# Designing a minibinder against ribosomal protein bS20

The target was small ribosomal subunit protein bS20 from Cyanothece sp.: MANIKSAIKRVEITERNRLHNKSYKSAVKTLTKKYFDAVAAYSASPSNDALQAAQTSLSAAFSKIDKAVKRGVIHRNNGARKKARLARALNRHLANAAS

The starting design was a three-helix, 93-residue minibinder: GDAEFQAEVKRQIPKMAQTLTDVQATVRALAVAKKNGTPAEIQALLDRLADLINTHVDLQEYLSKYASDDDDKIVKSLWDSFLDAVKEFQALQ

Predicted structure:
């Protein structure tokens, strides 16, 4: 049976951890948006430079997702889902270009 | 796999919402019991509140890691309301 004082301490610790984790979640969201913008730019005006920008943005987003998973901010299955969504967006355009 | 985790998130969000409702009701009952209740009734409500708080915190910790971005917005809203209820309880002390 937990007591009320220990339960309140858990609330405080959990809120502190949530605020700390917020920066990781915000960074993942920002890098994901940057990546989708780069994919859209590549799709609209294909070039080696635009492709490289999209690939660089993908790597940055993957790195931040992996760090969020390592830090316990998100579960590895959540991280894998996020990475799969990013990869599918670019792969659609690479498959078309390879033909 | 991940579909199973997302299905579990969908099942657990209503439980988090119900737990919040029970927290709010228990805090209100404590406010009444401080005026009209026995020490035993007050202690029973405190014990219930502690169990509900621990359940709500467990749900927050699980859901914040597994939820999609859309479901995480719901979880955040439930957590913010829960923090308000905790503040109401602390004002009774």
């Amino acid at each position: 049976m937990a007591n009320i004082k220990s339960a309140i301490k858990r609330v405080e610790i959990t809120e502190r951890n949530r605020l700390h984790n917020k920066s990781y979640k915000s960074a993942v969201k920002t890098l994901t948006k940057k990546y989708f913008d780069a994919v859209a730019a590549y799709s609209a005006s294909p070039s080696n430079d635009a492709l490289q920008a999209a690939q660089t943005s993908l790597s940055a987003a993957f790195s931040k997702i992996d760090k969020a998973v390592k830090r316990g901010v998100i579960h590895r299955n959540n991280g894998a889902r996020k990475k799969a969504r990013l990869a599918r967006a670019l792969n659609r355009h690479l498959a078309n270009a390879a033909s | 796999g991940d579909a199973e985790f997302q299905a579990e998130v969908k099942r657990q969000i209503p439980k988090m919402a119900q737990t919040l409702t029970d927290v709010q009701a228990t805090v209100r009952a404590l406010a009444v019991a401080k005026k009209n209740g026995t020490p035993a009734e007050i202690q029973a409500l405190l014990d219930r509140l502690a169990d509900l708080i621990n359940t709500h915190v467990d749900l927050q910790e699980y859901l914040s890691k597994y939820a999609s971005d859309d479901d995480d917005k719901i979880v955040k809203s439930l957590w913010d309301s829960f923090l308000d209820a905790v503040k109401e309880f602390q004002a009774l002390q």

The site comprised the target's N-terminal helical face, from I4 to K29, its G72–H75 loop, and the following helix bearing N77, N78, R81 and K82. Every structure and binding effect described here came from computation rather than experiment. Each mutant was made from, and compared with, the best design so far, and all edits refer to the binder.

## 1. N54F/Y66L/S68E/L83F

N54F/Y66L/S68E/L83F left predicted affinity about level and was not kept. In helix 2, F54 traded a hydrogen bond to target R10 for packing against target S6, A7 and R10. Loop residue E68 formed a salt bridge with target R81, but binder D69 lost its bridge to target K82, so gains and losses may have cancelled.

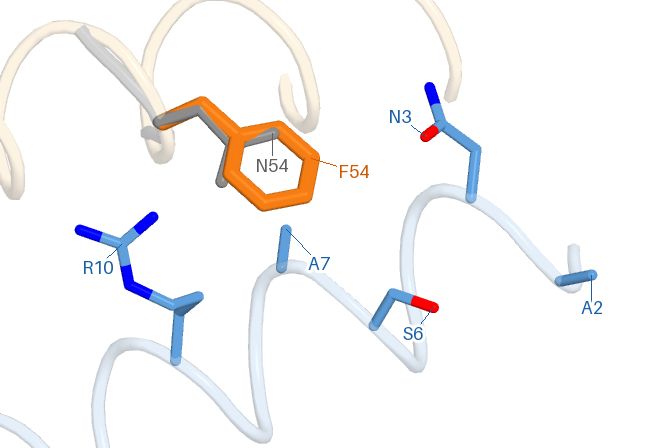
N54F beside target A2, N3, S6, A7 and R10, with the old side chain gray, the new one orange and target residues blue. Only one of the repeated predictions is pictured each time, with dashes for its possible hydrogen bonds; only those that persist from model to model count as bonds in the text.

## 2. A50Y/D58Y/E61W/K65Q

Predicted affinity fell with A50Y/D58Y/E61W/K65Q, all in helix 2. Binder D58 and E61 had both formed salt bridges with target R10. Y58 found no lasting partner, while W61 turned to target G72 and H75. New contacts from Q65 to the target loop apparently did not compensate.

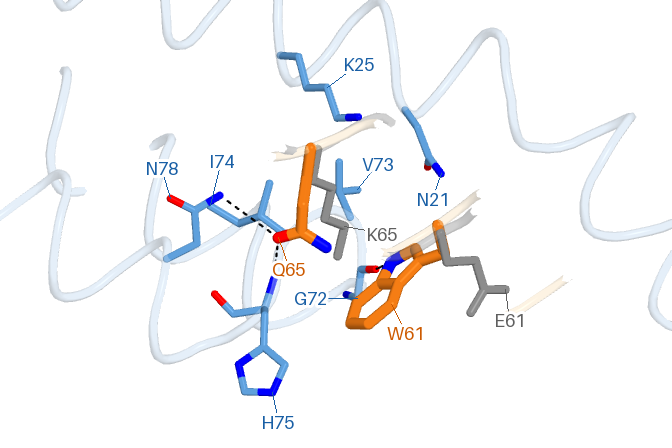
K65Q and E61W near target K25, G72–H75 and N78, with the old binder laid onto the new pose.

## 3. D51S/E61K/S64A/K65L

D51S/E61K/S64A/K65L was predicted to be advantageous and became the best design so far. L65 kept its backbone hydrogen bonds to target H75 and N78 and added hydrophobic contact with target I74, a possible source of the gain. K61, however, replaced a salt bridge with a like charge near target R10, so the contacts explained the result only partly.

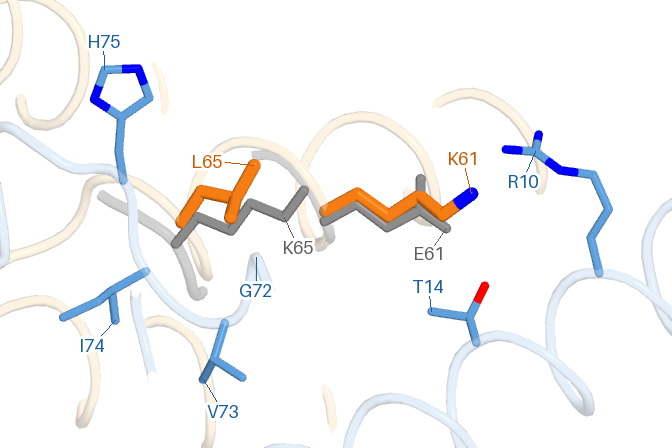
K65L and E61K with target R10, T14 and G72–H75.

## 4. A50V/A64T

A50V/A64T was predicted to be tolerated, without benefit, and was set aside. V50 still lay against target N3 and I4 but lost target A2. The T64 hydroxyl added a hydrogen bond to target K25. Both helix 2 positions seemed to accept a small branched side chain.

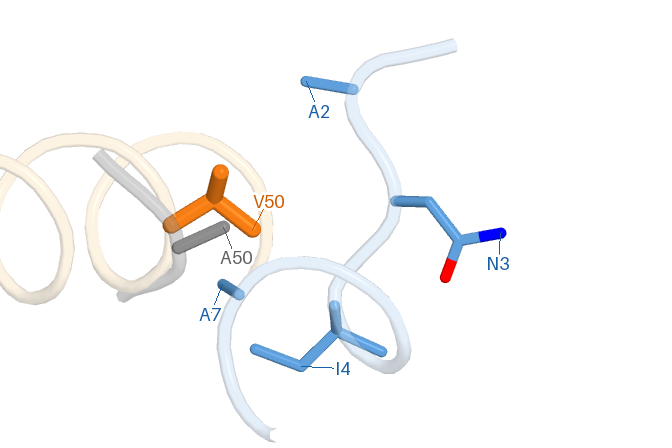
A50V beside target A2, N3, I4 and A7.

## 5. A64R/L65A

With A64R/L65A, predicted affinity fell sharply. R64 lost the backbone hydrogen bond to target K25, while A65 retained only contact with target H75. Binder V57 also parted from target V11 and T14. A long cation near a lysine, or too short a side chain against the target loop, could have loosened helix 2.

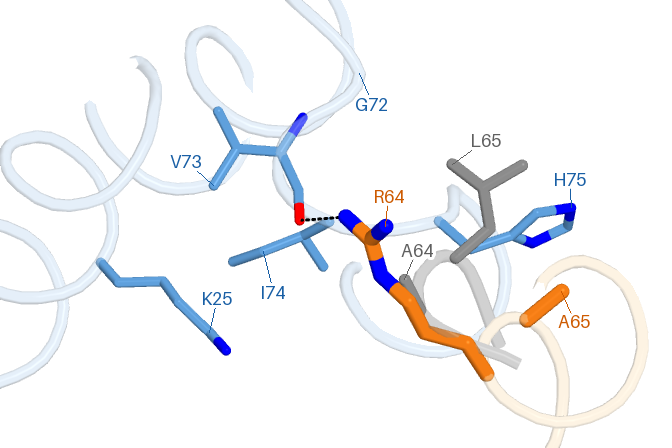
L65A and A64R with target K25 and G72–H75.

## 6. F5T/I53L/D58W/D69Q

F5T/I53L/D58W/D69Q was predicted to be severely damaging. The binder shifted, and helix 1 lost its contacts with target N77 and R81. Removing the D58 and D69 carboxylates also broke salt bridges to target R10 and K82. L53 still touched target A7, and no single edit could be blamed.

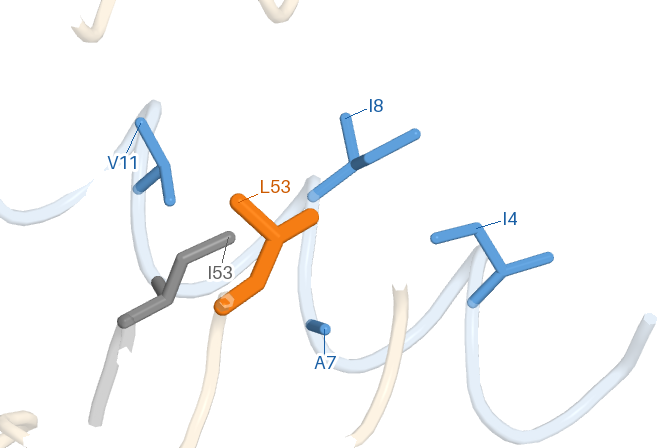
I53L among target I4, A7, I8 and V11.

## 7. F5L/D47L/N54D/Y66L

Predicted affinity hardly moved with F5L/D47L/N54D/Y66L, which was not retained. D54 turned a hydrogen bond with target R10 into a salt bridge. Against that, L5 only grazed target N77, and L66, lacking the tyrosine hydroxyl, touched target H75 without hydrogen bonding to it.

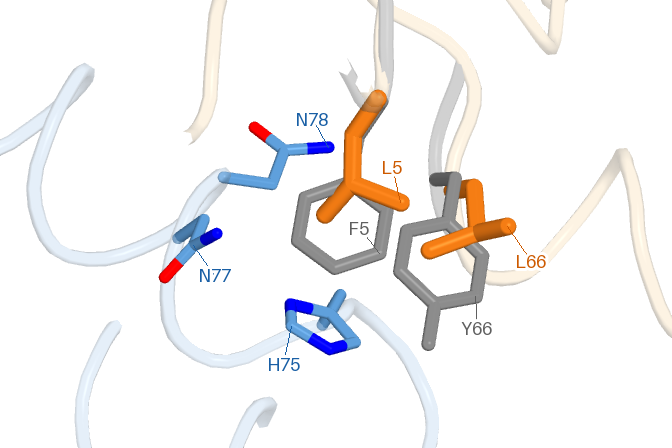
Y66L and F5L with target H75, N77 and N78.

## 8. S68D/K76D

Predicted affinity rose with S68D/K76D, and both edits were carried forward. In helix 3, K76 had brushed target R18, whereas D76 formed salt bridges with target R18 and K22. Binder D80 also paired with that arginine. Since loop residue D68 made little contact, the charge reversal facing this basic patch was the likelier contributor.

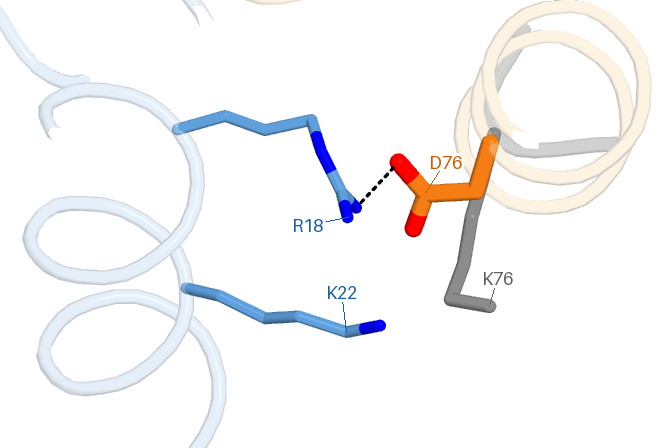
K76D with target R18 and K22.

## 9. F5M/V57L/A64L/D69Y

Predicted affinity was lower for F5M/V57L/A64L/D69Y. L57 kept valine's partners, target R10, V11 and T14, and L64 reached target R18, but binder D80 lost its bridge to that arginine. Y69 gave up target K82, which paired with binder D68 instead. The added bulk in helix 2 may have disturbed the fit.

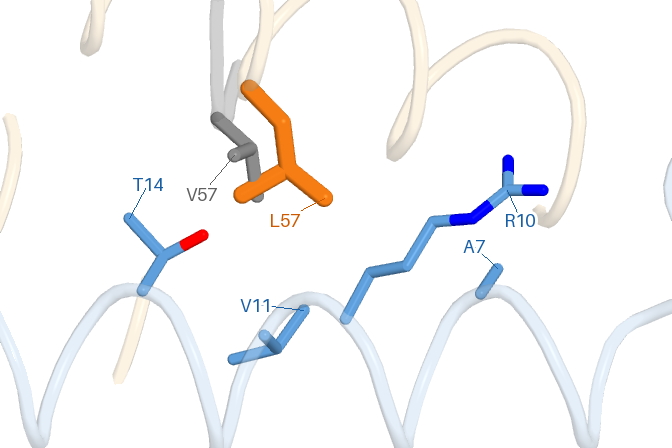
V57L against target A7, R10, V11 and T14.

## 10. N54F/Y66S

N54F/Y66S had higher predicted affinity and became the best design so far. F54 spread across target A2, S6, A7 and R10, although binder D58 lost its bridge to R10. S66 exchanged contact with target H75 for a backbone hydrogen bond to target N78, and binder F5 now met that histidine. N54F had brought no net gain in mutant 1, so the smaller residue at 66 may have mattered.

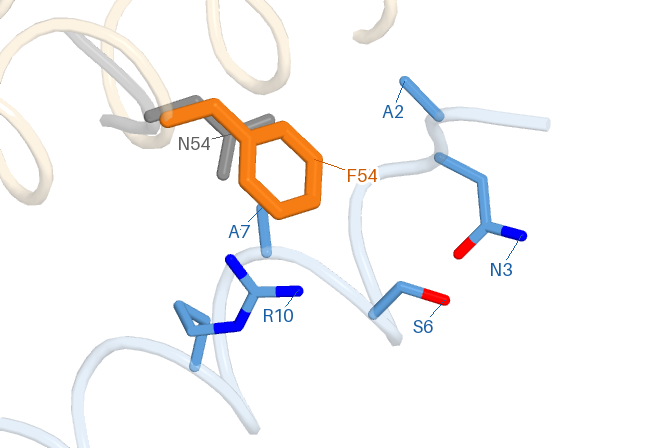
N54F with target A2, N3, S6, A7 and R10.

## 11. Q60Y/F89V

Q60Y/F89V made little difference to predicted affinity and was dropped. Y60 rested against target T14 and R18, which glutamine had only skimmed. Near the end of helix 3, the smaller V89 kept target I4 but lost target I8, perhaps offsetting that gain.

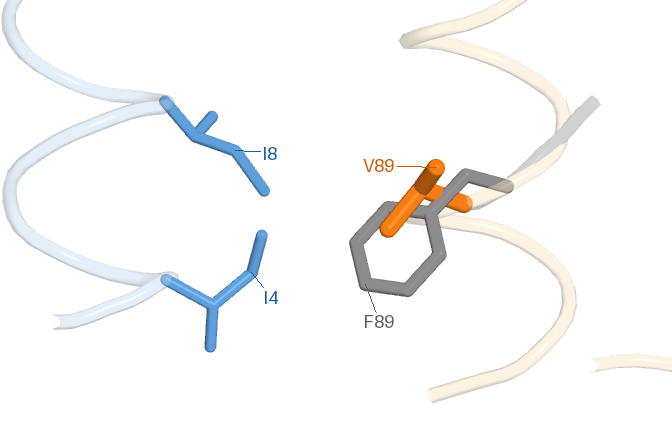
F89V beside target I4 and I8.

## 12. A50L/F54A

A50L/F54A was predicted to be tolerated but was not adopted. L50 kept alanine's partners, target N3 and I4. A54 surrendered nearly all the ring's contacts, while binder D58 regained its salt bridge with target R10. Packing and charge pairing appeared to be interchangeable around this arginine.

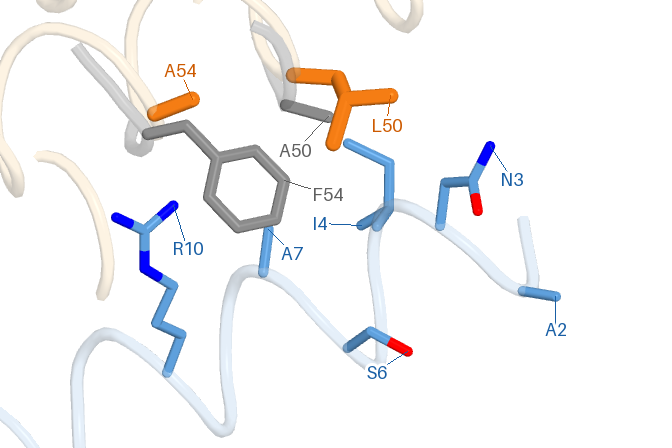
A50L and F54A with target A2, N3, I4, S6, A7 and R10.

## 13. F54L/L65V

Predicted affinity held steady with F54L/L65V, so the best design so far remained. L54 preserved the ring's contacts except with target S6. V65 touched target V73 instead of G72, keeping target I74 and the backbone bond to H75. Valine seemed large enough to sit against this loop.

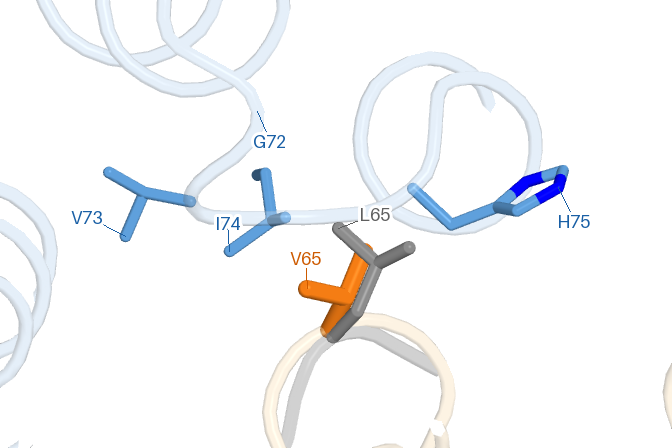
L65V against target G72, V73, I74 and H75.

## 14. I53L/F54W/D68V/F82E

Predicted affinity fell steeply for I53L/F54W/D68V/F82E. The binder moved, carrying L53 and W54 from target A7 to T14, and binder D69 lost target K82. E82 left target V11 for R18, plausibly because a carboxylate suits an arginine better than a nonpolar surface. As in mutant 6, I53L accompanied a shift, but was not isolated.

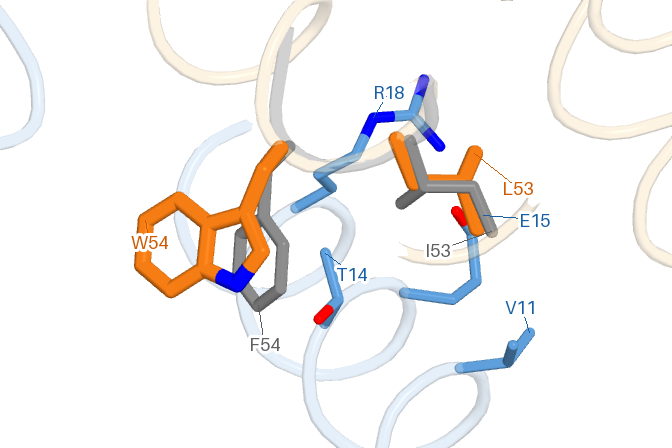
F54W and I53L with target V11, T14, E15 and R18, the old binder laid onto the new pose.

## 15. F54H/L65K

F54H/L65K left predicted affinity essentially unchanged and was not kept. H54 covered less surface but hydrogen bonded to target R10, which again paired with binder D58. K65 retained target I74, presumably through its aliphatic stem, and the backbone bond to target H75. This weakened the case that leucine alone explained mutant 3.

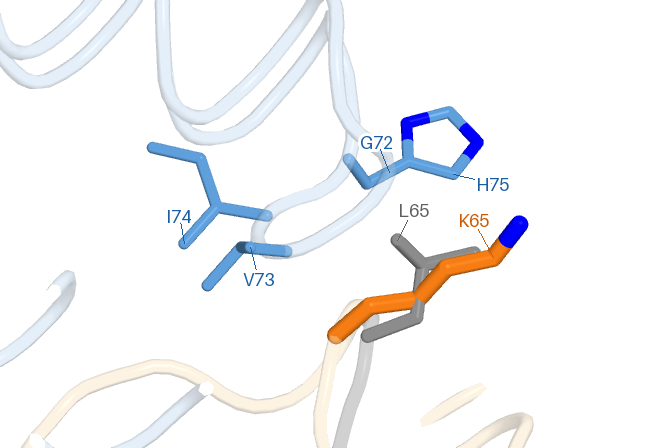
L65K beside target G72, V73, I74 and H75.

## 16. D2S/V57E/A64M/A67S

D2S/V57E/A64M/A67S was predicted to be highly damaging. S2 lost helix 1's hydrogen bond to target N77 and salt bridge to target R81. E57 paired with target R10 but put a charge against nonpolar V11, probably at a desolvation cost. M64 reached target R18 and N21, and S67 kept its backbone bond to target N78.

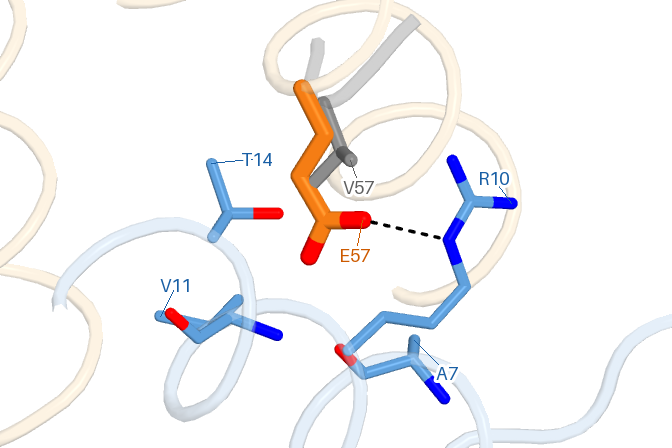
V57E among target A7, R10, V11 and T14.

## 17. L46F/K61I/L65I/Q90E

L46F/K61I/L65I/Q90E was predicted to be tolerated, with no net gain. I61 kept target T14 while removing the like charge near target R10, but E90 introduced another near target E12. I65 preserved contact with target I74 and H75, and F46 remained peripheral.

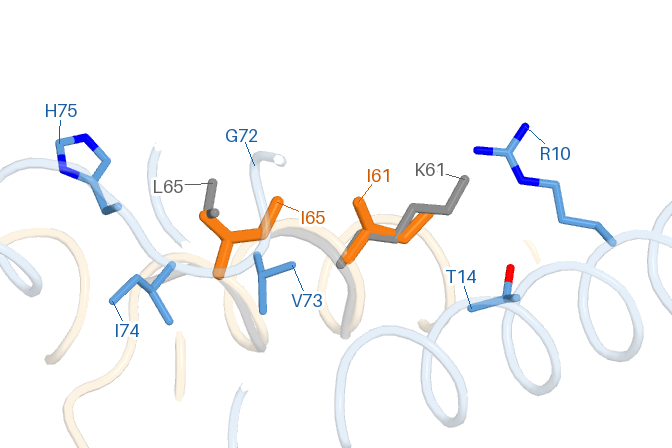
L65I and K61I with target R10, T14 and G72–H75.

## The final design

Mutant 10 was best overall, combining D51S/N54F/E61K/S64A/K65L/Y66S/S68D/K76D. Its interface was modelled with confidence, and its predicted affinity was far higher than the starting design's.

Final sequence: GDAEFQAEVKRQIPKMAQTLTDVQATVRALAVAKKNGTPAEIQALLDRLASLIFTHVDLQKYLALSADDDDDKIVDSLWDSFLDAVKEFQALQ

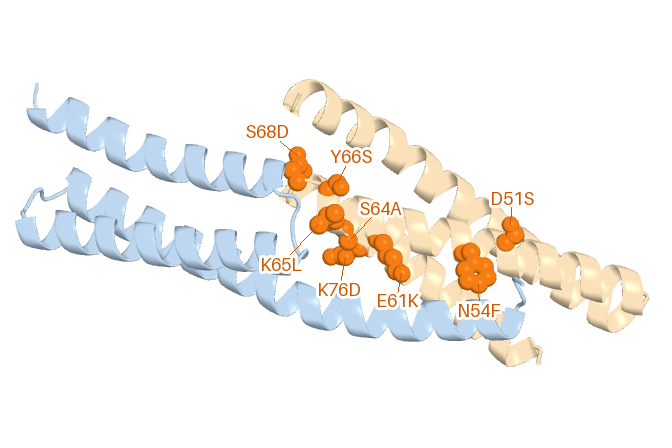
The final complex, with the target pale blue, the binder pale orange and side chains that differ from the start as orange spheres.

## What the target wants from a binder

The predictions favored a nonpolar face along the target's first helix: binder I53 against target A7, V57, W79 and F82 around target V11, and L49 and F89 against target I4. They also favored acids facing the target's basic residues, with binder D2 opposite R81, D69 opposite K82, D72 opposite K25 and D76 opposite R18 and K22.

At the end of helix 2, the preferred arrangement was backbone hydrogen bonding to target K25, H75 and N78, with small residues at binder positions 64 and 66. Position 65 accepted leucine, valine, isoleucine or lysine, all of which reached target I74. Positions 50 and 54 were fairly permissive.

The predictions argued against long side chains at binder position 64, alanine at 65, leucine at 53, leucine or glutamate at 57, aromatics at 58, glutamate at 82, and removal of D2 or D69. Each occurred only alongside other edits, so these cautions remain inferences.